Mutating a nanobody against a bacterial arsenate reductase

The target was a bacterial arsenate reductase, an enzyme that converts arsenate to arsenite, and the binder was a nanobody of 115 residues. Nothing was measured in a lab: every structure and outcome here was computed.

Target sequence: MSQAKIYYNPRCSKSRATLKLLQEQGVEVETINYLENPPTSEELDNICQGLGIEPIALIRTKEKRFSELGLSISQPLSREKWFEIMIQNPILIERPIVVYQNKVVLGRPPENVLDILK

Starting nanobody: QVQLVESGGALVQPGGSLRLSCAASGFTSRIYLVRWYRQAPGKEREWVAGMIVSVEVLSYEDSVKGRFTISRDDARNTVYLQMNSLKPEDTAVYYCNVEARRDYWGQGTQVTVSS

This is the structural model for those sequences.
């Protein structure tokens, strides 16, 4: 049986609710506090591809840290530079992210995870 | 002890150029972000330019784009702000800011643009 992976922030209510839903479904879940153990660039690239989004859409651009870095939504950075910025500033990463059997969803709302468990 | 010392502030005519330096010493941890701020009399301190060191991403406040350039000399542990086409509204005290484990600030250097 495959193990699900959740990148989550324990202080985020949607993160906690998403984890709870996975556990209630009887899924074995590896939890990753991405603030302490950020994803690698390869993992972020796989996440963005699985979600069908560009890296900027995975970034919490309203977070104070984004403006503190002098960044803008329209800044023409490579995928690799966006990933490195997220790795060094993990507060910017949107959460929770669930990876299961090569599928990826954002648990926003938390019920989205039910779609990939089928 | 971490220390940031700005220098290069001067009185210049409109249209002139100036290069500010920020000498950094005493850092034992990685530097993540270097920035320049400025504060004009009676105004709040405003961000001017920044560099995300690991990826060398440069960013500028709109009013200085194309005129100011932030740069860094790793060997000398120094951050620069090259200011070209200076205008009277650029008159301010310019502050260097470095983020490592925490934020460090310099004491500021005065730039005055006046005929």
């Amino acid at each position: 049986m495959s193990q699900a992976k959740i990148y989550y922030n324990p202080r985020c209510s949607k993160s906690r609710a998403t984890l709870k839903l996975l556990q209630e479904q009887g899924v074995e879940v590896e939890t990753i506090n991405y603030l302490e153990n950020p994803p690698t660039s390869e993992e972020l690239d796989n996440i963005c591809q699985g979600l069908g989004i560009e890296p900027i859409a995975l970034i919490r651009t309203k977070e104070k840290r984004f403006s503190e870095l002098g960044l803008s939504i329209s800044q023409p950075l490579s995928r690799e530079k966006w990933f490195e910025i997220m790795i060094q500033n993990p507060i910017l990463i949107e959460r929770p992210i669930v990876v299961y059997q090569n599928k990826v969803v954002l648990g926003r709302p938390p019920e989205n995870v039910l779609d990939i468990l089928k | 002890q971490v220390q940031l010392v700005e220098s290069g502030g001067a009185l210049v005519q409109p249209g002139g150029s100036l290069r500010l330096s920020c000498a950094a010493s005493g850092f034992t941890s990685r530097i993540y972000l270097v920035r320049w701020y400025r504060q004009a009399p009676g105004k709040e301190r405003e961000w001017v330019a920044g560099m995300i060191v690991s990826v060398e991403v440069l960013s500028y406040e709109d009013s200085v784009k194309g005129r100011f350039t932030i740069s860094r000399d790793d060997a000398r542990n120094t951050v620069y702000l090259q200011m070209n086409s200076l205008k009277p509204e650029d008159t301010a005290v310019y502050y260097c800011n470095v983020e490592a484990r925490r934020d460090y600030w310099g004491q500021g250097t005065q730039v005055t643009v006046s005929s």

Numbering runs sequentially along each chain, not by an antibody scheme. The site on the target comprised the helical residues R65, E68, L69, K81, E84, I85 and Q88 and the loop residues G70, L71, Q75 and L77, a mix of hydrophobic and polar surface. The nanobody met it with its three binding loops, CDR1 to CDR3, and with framework residue W47, which rested on the target's G70. Each design was made from the best one so far, called the parent, and compared with it. All mutations were in the nanobody.

The first design was R35->H + S54->T. R35, in CDR1, had hydrogen-bonded to the backbone of the target's E68, and S54, in CDR2, to the target's Q88. With these mutations, predicted binding came out far weaker than for the parent, and the nanobody could not be placed reliably. Histidine may have been too short to replace arginine, but either change could have been responsible.

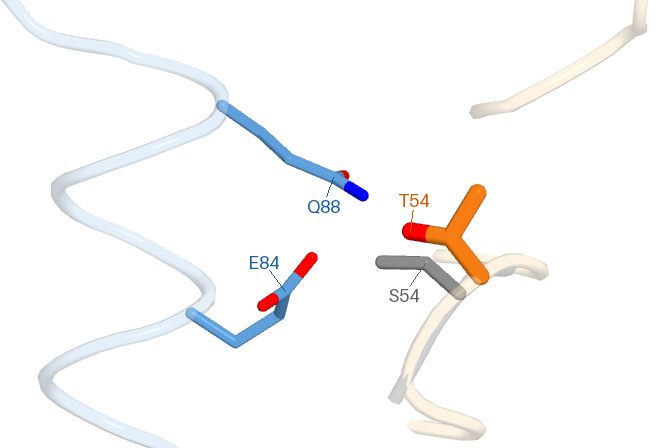
S54->T laid onto the parent's pose near E84 and Q88, with the old side chain gray, the new one orange and target residues blue. These views use one predicted model apiece and draw its polar contacts as dashes; the text goes by what most predictions agree on, which may be fewer bonds.

Next, S54->Y replaced the same Q88-bonded serine on its own. In the modelled complex, this variant bound more favorably than the parent and took its place. The tyrosine lay against the target's E84, I85 and Q88 and hydrogen-bonded to N89. Its ring probably helped by covering helix surface that serine could not, while still offering a hydroxyl.

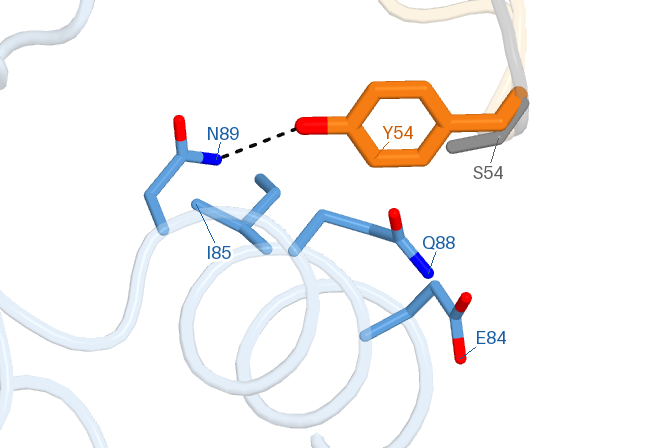
S54->Y with the target's E84, I85, Q88 and N89.

I52->M + Y54->G removed that ring and changed a CDR2 isoleucine that sat against the target's L69 and L71. The variant was predicted to bind much worse, with no dependable binding geometry. Glycine has no side chain to cover the helix, a plausible cost, though methionine may have contributed.

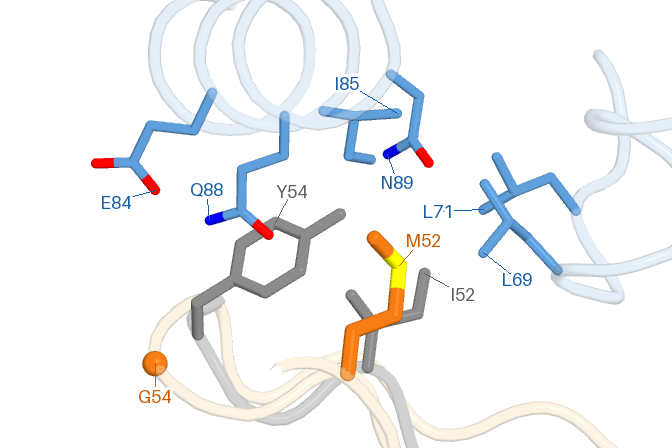
I52->M + Y54->G with the target's L69, L71, E84, I85, Q88 and N89.

I52->K + E99->D altered the same leucine contact along with CDR3's salt bridge to the target's R65. Following these mutations, the complex was computed to be far less stable, and its arrangement was uncertain. Lysine would bring a charge to a hydrophobic patch, and the shorter aspartate might not reach R65.

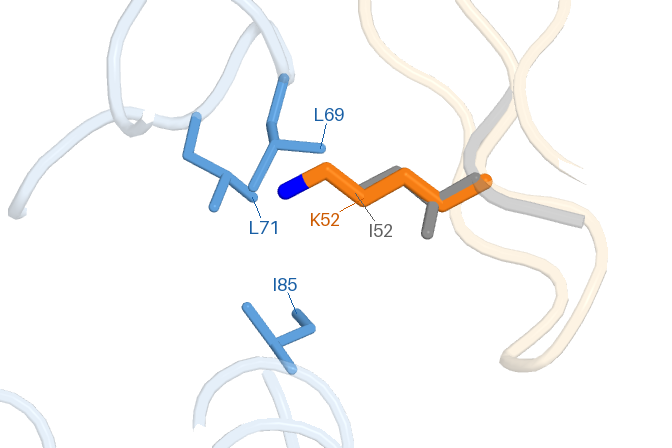
I52->K laid onto the parent's pose near the target's L69, L71 and I85.

In L33->F + E99->K, the old CDR1 leucine had only grazed the target's E68 and L69, while E99 had paired with R65. Predicted binding came out far weaker, with no trustworthy placement. Lysine would face a like charge in R65, and phenylalanine may have been too bulky.

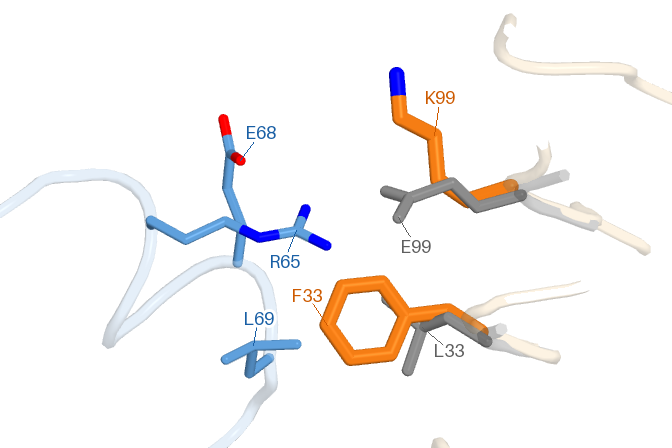
L33->F + E99->K laid onto the parent's pose near the target's R65, E68 and L69.

V34->M + V55->P came next. V34, in CDR1, had no lasting target contact. V55, in CDR2, lay against the target's K81, E84 and I85 and hydrogen-bonded to K81 through its backbone. In the modelled complex, the variant bound more favorably and became the parent. M34 made no lasting contact either, while P55 kept valine's packing without its hydrogen bond. The backbone of the nanobody's E56 now bonded to K81, its R30 gained a bond to Q88, and its Y54 traded the bond to N89 for one to E84. Proline may have steadied the loop in a useful shape, but an indirect effect of methionine could not be excluded.

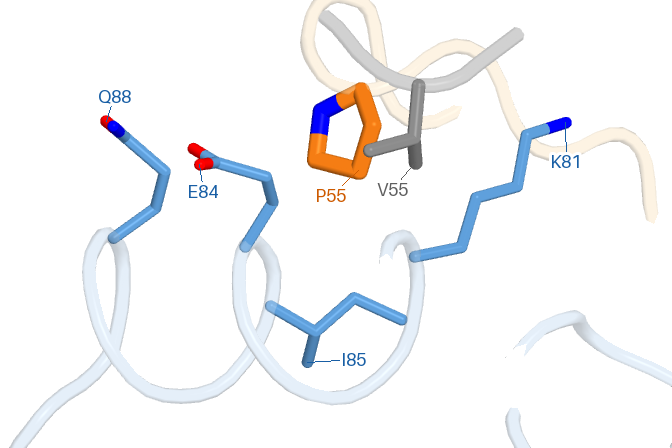
V55->P with the target's K81, E84, I85 and Q88.

E56->Y + D103->N changed the CDR2 residue whose backbone held the target's K81 and a CDR3 residue with no persistent target contact. The variant was predicted to bind better and became the parent. Y56 kept the backbone bond and N103 made no persistent contact, so the contacts did not explain the gain. Both mutations removed a negative charge, which might have mattered near the target's glutamates.

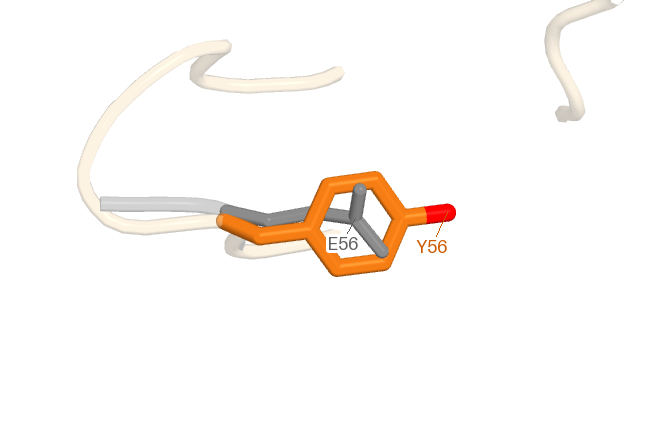
E56->Y, with no target residue close enough to be drawn.

S59->H replaced a CDR2 serine that nestled against the target's G70 and hydrogen-bonded to both the G70 backbone and Q75. Following this mutation, the computed complex was far less stable, so it was dropped. Histidine still touched G70 but made neither hydrogen bond. A small hydroxyl apparently fitted this loop in a way the larger ring could not.

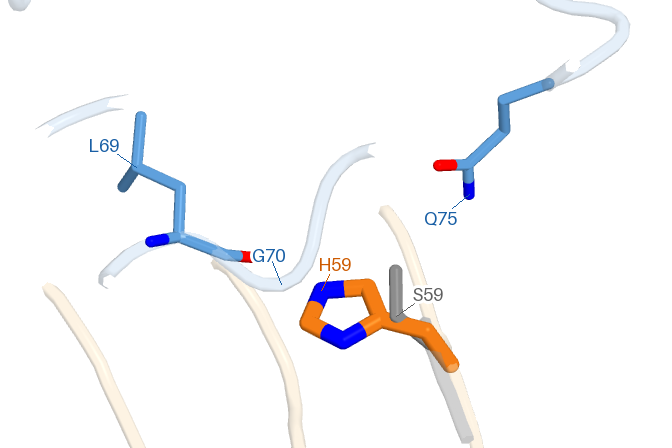
S59->H with the target's L69, G70 and Q75.

In I52->M + Y54->S, the isoleucine had contacted the target's L69 and L71, and the tyrosine had covered E84 and Q88 while bonding to E84. Predicted binding came out far weaker than for the parent. Methionine kept both leucine contacts and also reached I85, while serine kept the hydrogen bond but lost the packing. The missing ring was the likelier cause, although methionine was never tried alone.

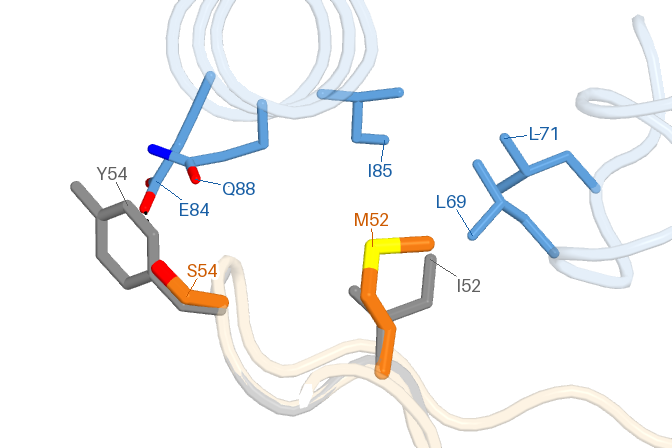
I52->M + Y54->S with the target's L69, L71, E84, I85 and Q88.

L33->F + P55->A changed a leucine now resting on the target's L69 and the proline against E84 and I85. In the model, the variant bound far less favorably and found no convincing position. Alanine would offer less surface and less rigidity, and phenylalanine might crowd L69.

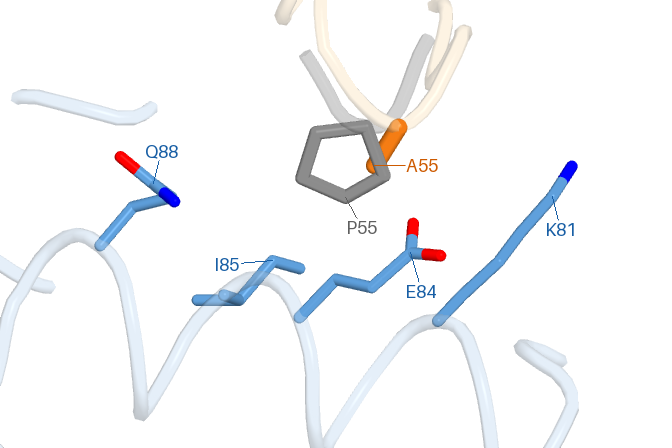
P55->A with the target's K81, E84, I85 and Q88.

P55->N then changed only that contact with E84 and I85. The variant was predicted to bind much worse, and its placement was unreliable. Since valine and proline had both been accommodated, this spot probably favored a compact nonpolar side chain over a polar amide.

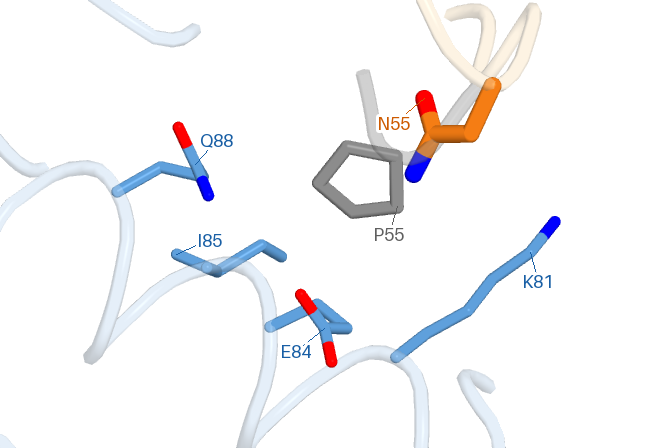
P55->N laid onto the parent's pose near the target's K81, E84, I85 and Q88.

In R35->N + E99->Y, the arginine had bonded to the backbone of the target's E68. The glutamate had paired with R65, while also lying near the like charge of E68. Following these mutations, the complex was computed to be far less stable, with no well-defined arrangement. Any relief from that repulsion was probably outweighed by giving up the salt bridge, arginine's reach, or both.

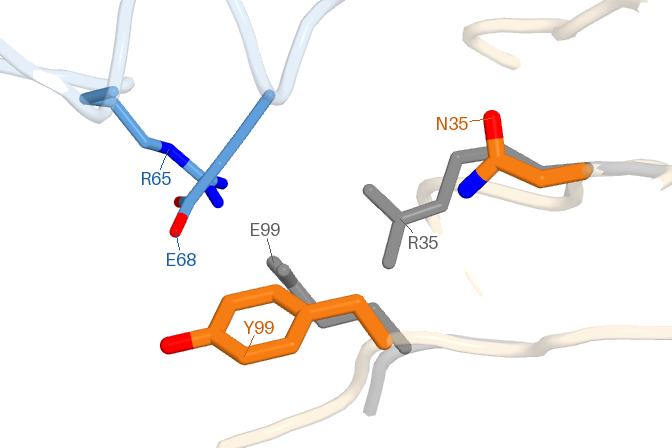
R35->N + E99->Y laid onto the parent's pose near the target's R65 and E68.

V57->M replaced a CDR2 valine that leaned on the target's L77. With this mutation, predicted binding came out far weaker, and the nanobody could not be positioned with confidence. Both residues are hydrophobic, so shape was the likely issue: methionine is longer and more flexible than branched valine.

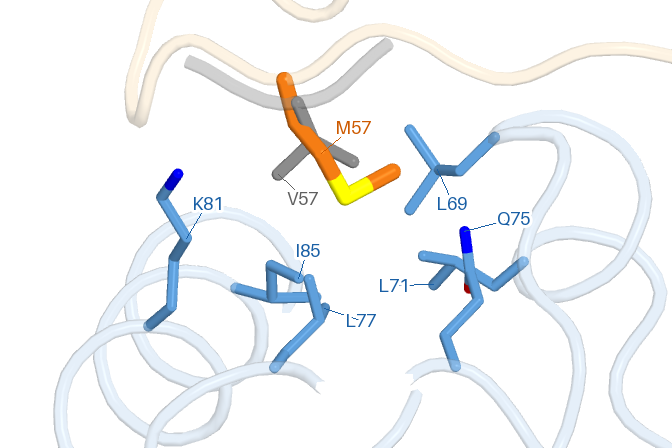
V57->M with the target's L69, L71, Q75, L77, K81 and I85.

Y54->S + Y56->E restored two starting residues, replacing the tyrosine on the target's E84 and Q88 and the one whose backbone held K81. In the modelled complex, the variant bound far less favorably. The hydrogen bonds to E84 and K81 survived, and P55 regained contact with K81, but the packing at position 54 was gone. Hydrogen bonds alone seemed insufficient, though the returning negative charge may also have hurt.

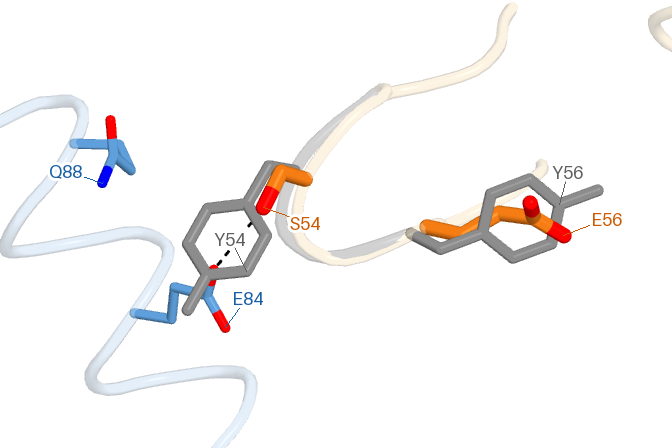
Y54->S + Y56->E with the target's E84 and Q88.

R35->N + Y54->L changed the partner of the target's E68 backbone and the ring over E84 and Q88. The variant was predicted to bind much worse and had no dependable pose. Asparagine lacks arginine's length and charge, and leucine lacks tyrosine's flat face and hydroxyl, so either could have mattered.

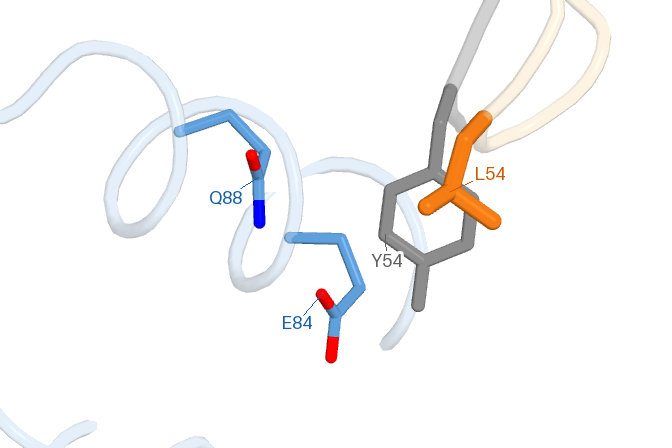
Y54->L laid onto the parent's pose near the target's E84 and Q88.

In L58->F + S59->G, the CDR2 leucine had only brushed the target's Q75, whereas the serine had bonded to both Q75 and G70. Following these mutations, the computed complex was far less stable and its geometry uncertain. Losing the hydroxyl was a plausible cause, with phenylalanine's share unknown.

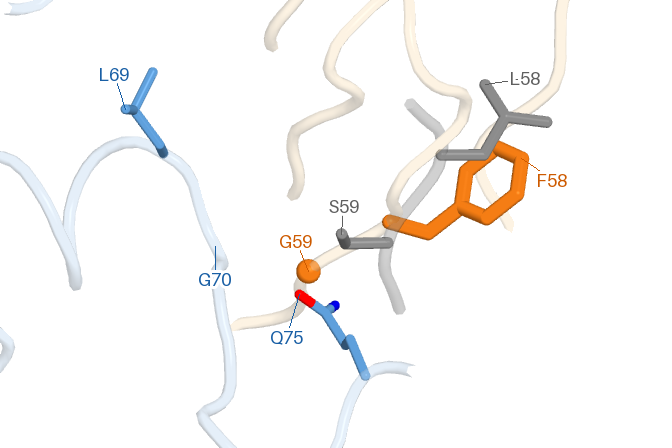
L58->F + S59->G with the target's L69, G70 and Q75.

R30->L + S59->D replaced CDR1's hydrogen-bond donor to the target's Q88 and the serine at G70 and Q75. Predicted binding came out far weaker, without a reliable placement. Leucine's side chain cannot hydrogen-bond, and aspartate's cannot normally donate to a backbone carbonyl, so both contacts may have suffered.

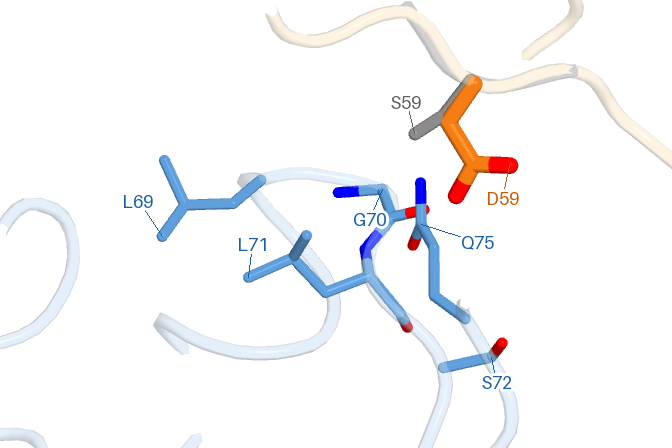
S59->D laid onto the parent's pose near the target's L69, G70, L71, S72 and Q75.

R35->N + Y56->L changed the residues bonded to the target's E68 and K81. In the model, the variant bound far less favorably and settled into no clear position. Leucine could in principle keep a backbone bond, which cast suspicion on the loss of arginine without isolating it.

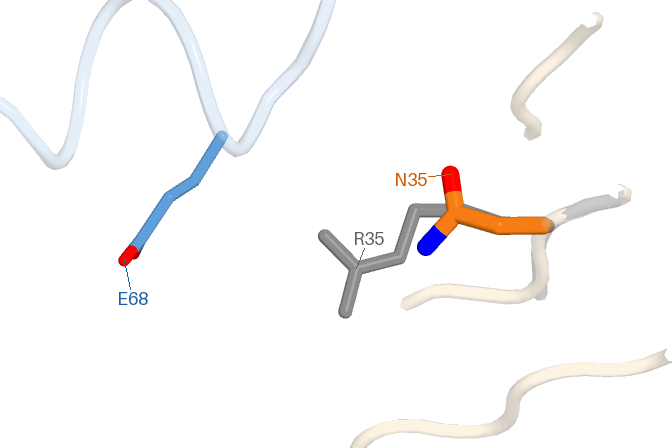
R35->N laid onto the parent's pose near the target's E68.

V57->F + S59->L replaced the valine on the target's L77 and the serine at G70 and Q75. The variant was predicted to bind much worse, again with no credible pose. Both side chains grew and the hydroxyl vanished, so crowding or lost hydrogen bonds could have explained it.

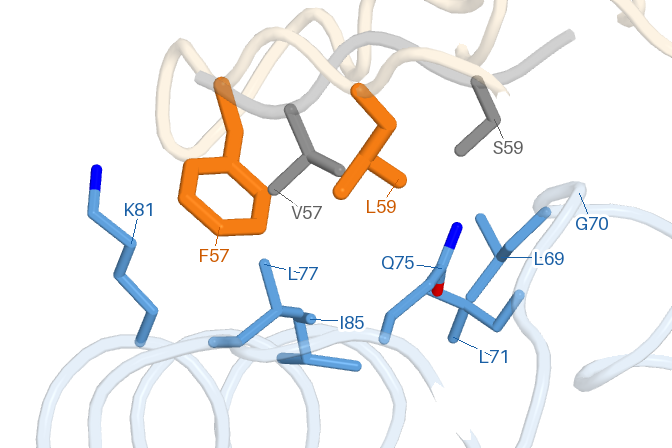
V57->F + S59->L with the target's L69, G70, L71, Q75, L77, K81 and I85.

The best design overall was therefore the seventh, carrying V34->M + S54->Y + V55->P + E56->Y + D103->N. It was predicted to bind far better than the starting nanobody, with a confidently modelled interface.

Final nanobody: QVQLVESGGALVQPGGSLRLSCAASGFTSRIYLMRWYRQAPGKEREWVAGMIVYPYVLSYEDSVKGRFTISRDDARNTVYLQMNSLKPEDTAVYYCNVEARRNYWGQGTQVTVSS

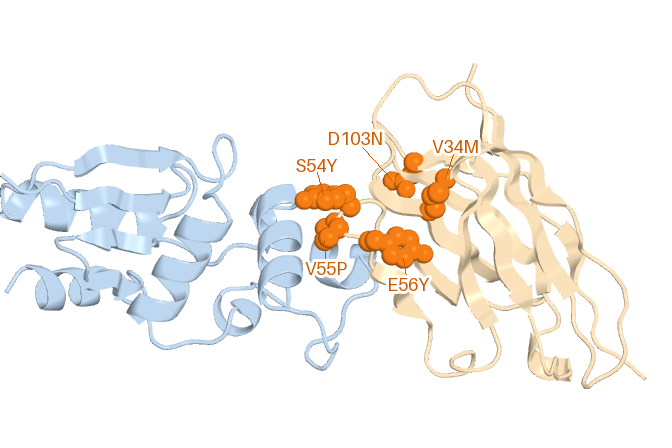
The whole final complex, with the target pale blue, the nanobody pale orange and side chains that differ from the start as orange spheres.

Against this target, the predictions favored an interface carried mainly by CDR2. Single mutations gave the clearest evidence, supporting tyrosine at 54 over the target's E84 and Q88, a compact nonpolar residue such as proline at 55 against E84 and I85, valine at 57 on L77, and serine at 59 bonded to G70 and Q75. Position 56 held K81 through its backbone, and its tyrosine helped only as far as a paired mutation could show.

Around these, the favored design kept the nanobody's hydrophobic L33 and I52 on the target's leucines and W47 on G70, with R30 reaching Q88, R35 reaching the E68 backbone and E99 pairing with R65. W47 was never varied and the others changed only in pairs, so their individual importance was less certain. The predictions argued against adding bulk at 57 or 59, putting a polar amide at 55 or removing the ring at 54, and more tentatively against placing a charge at 52, shortening R35 or giving up the salt bridge at 99.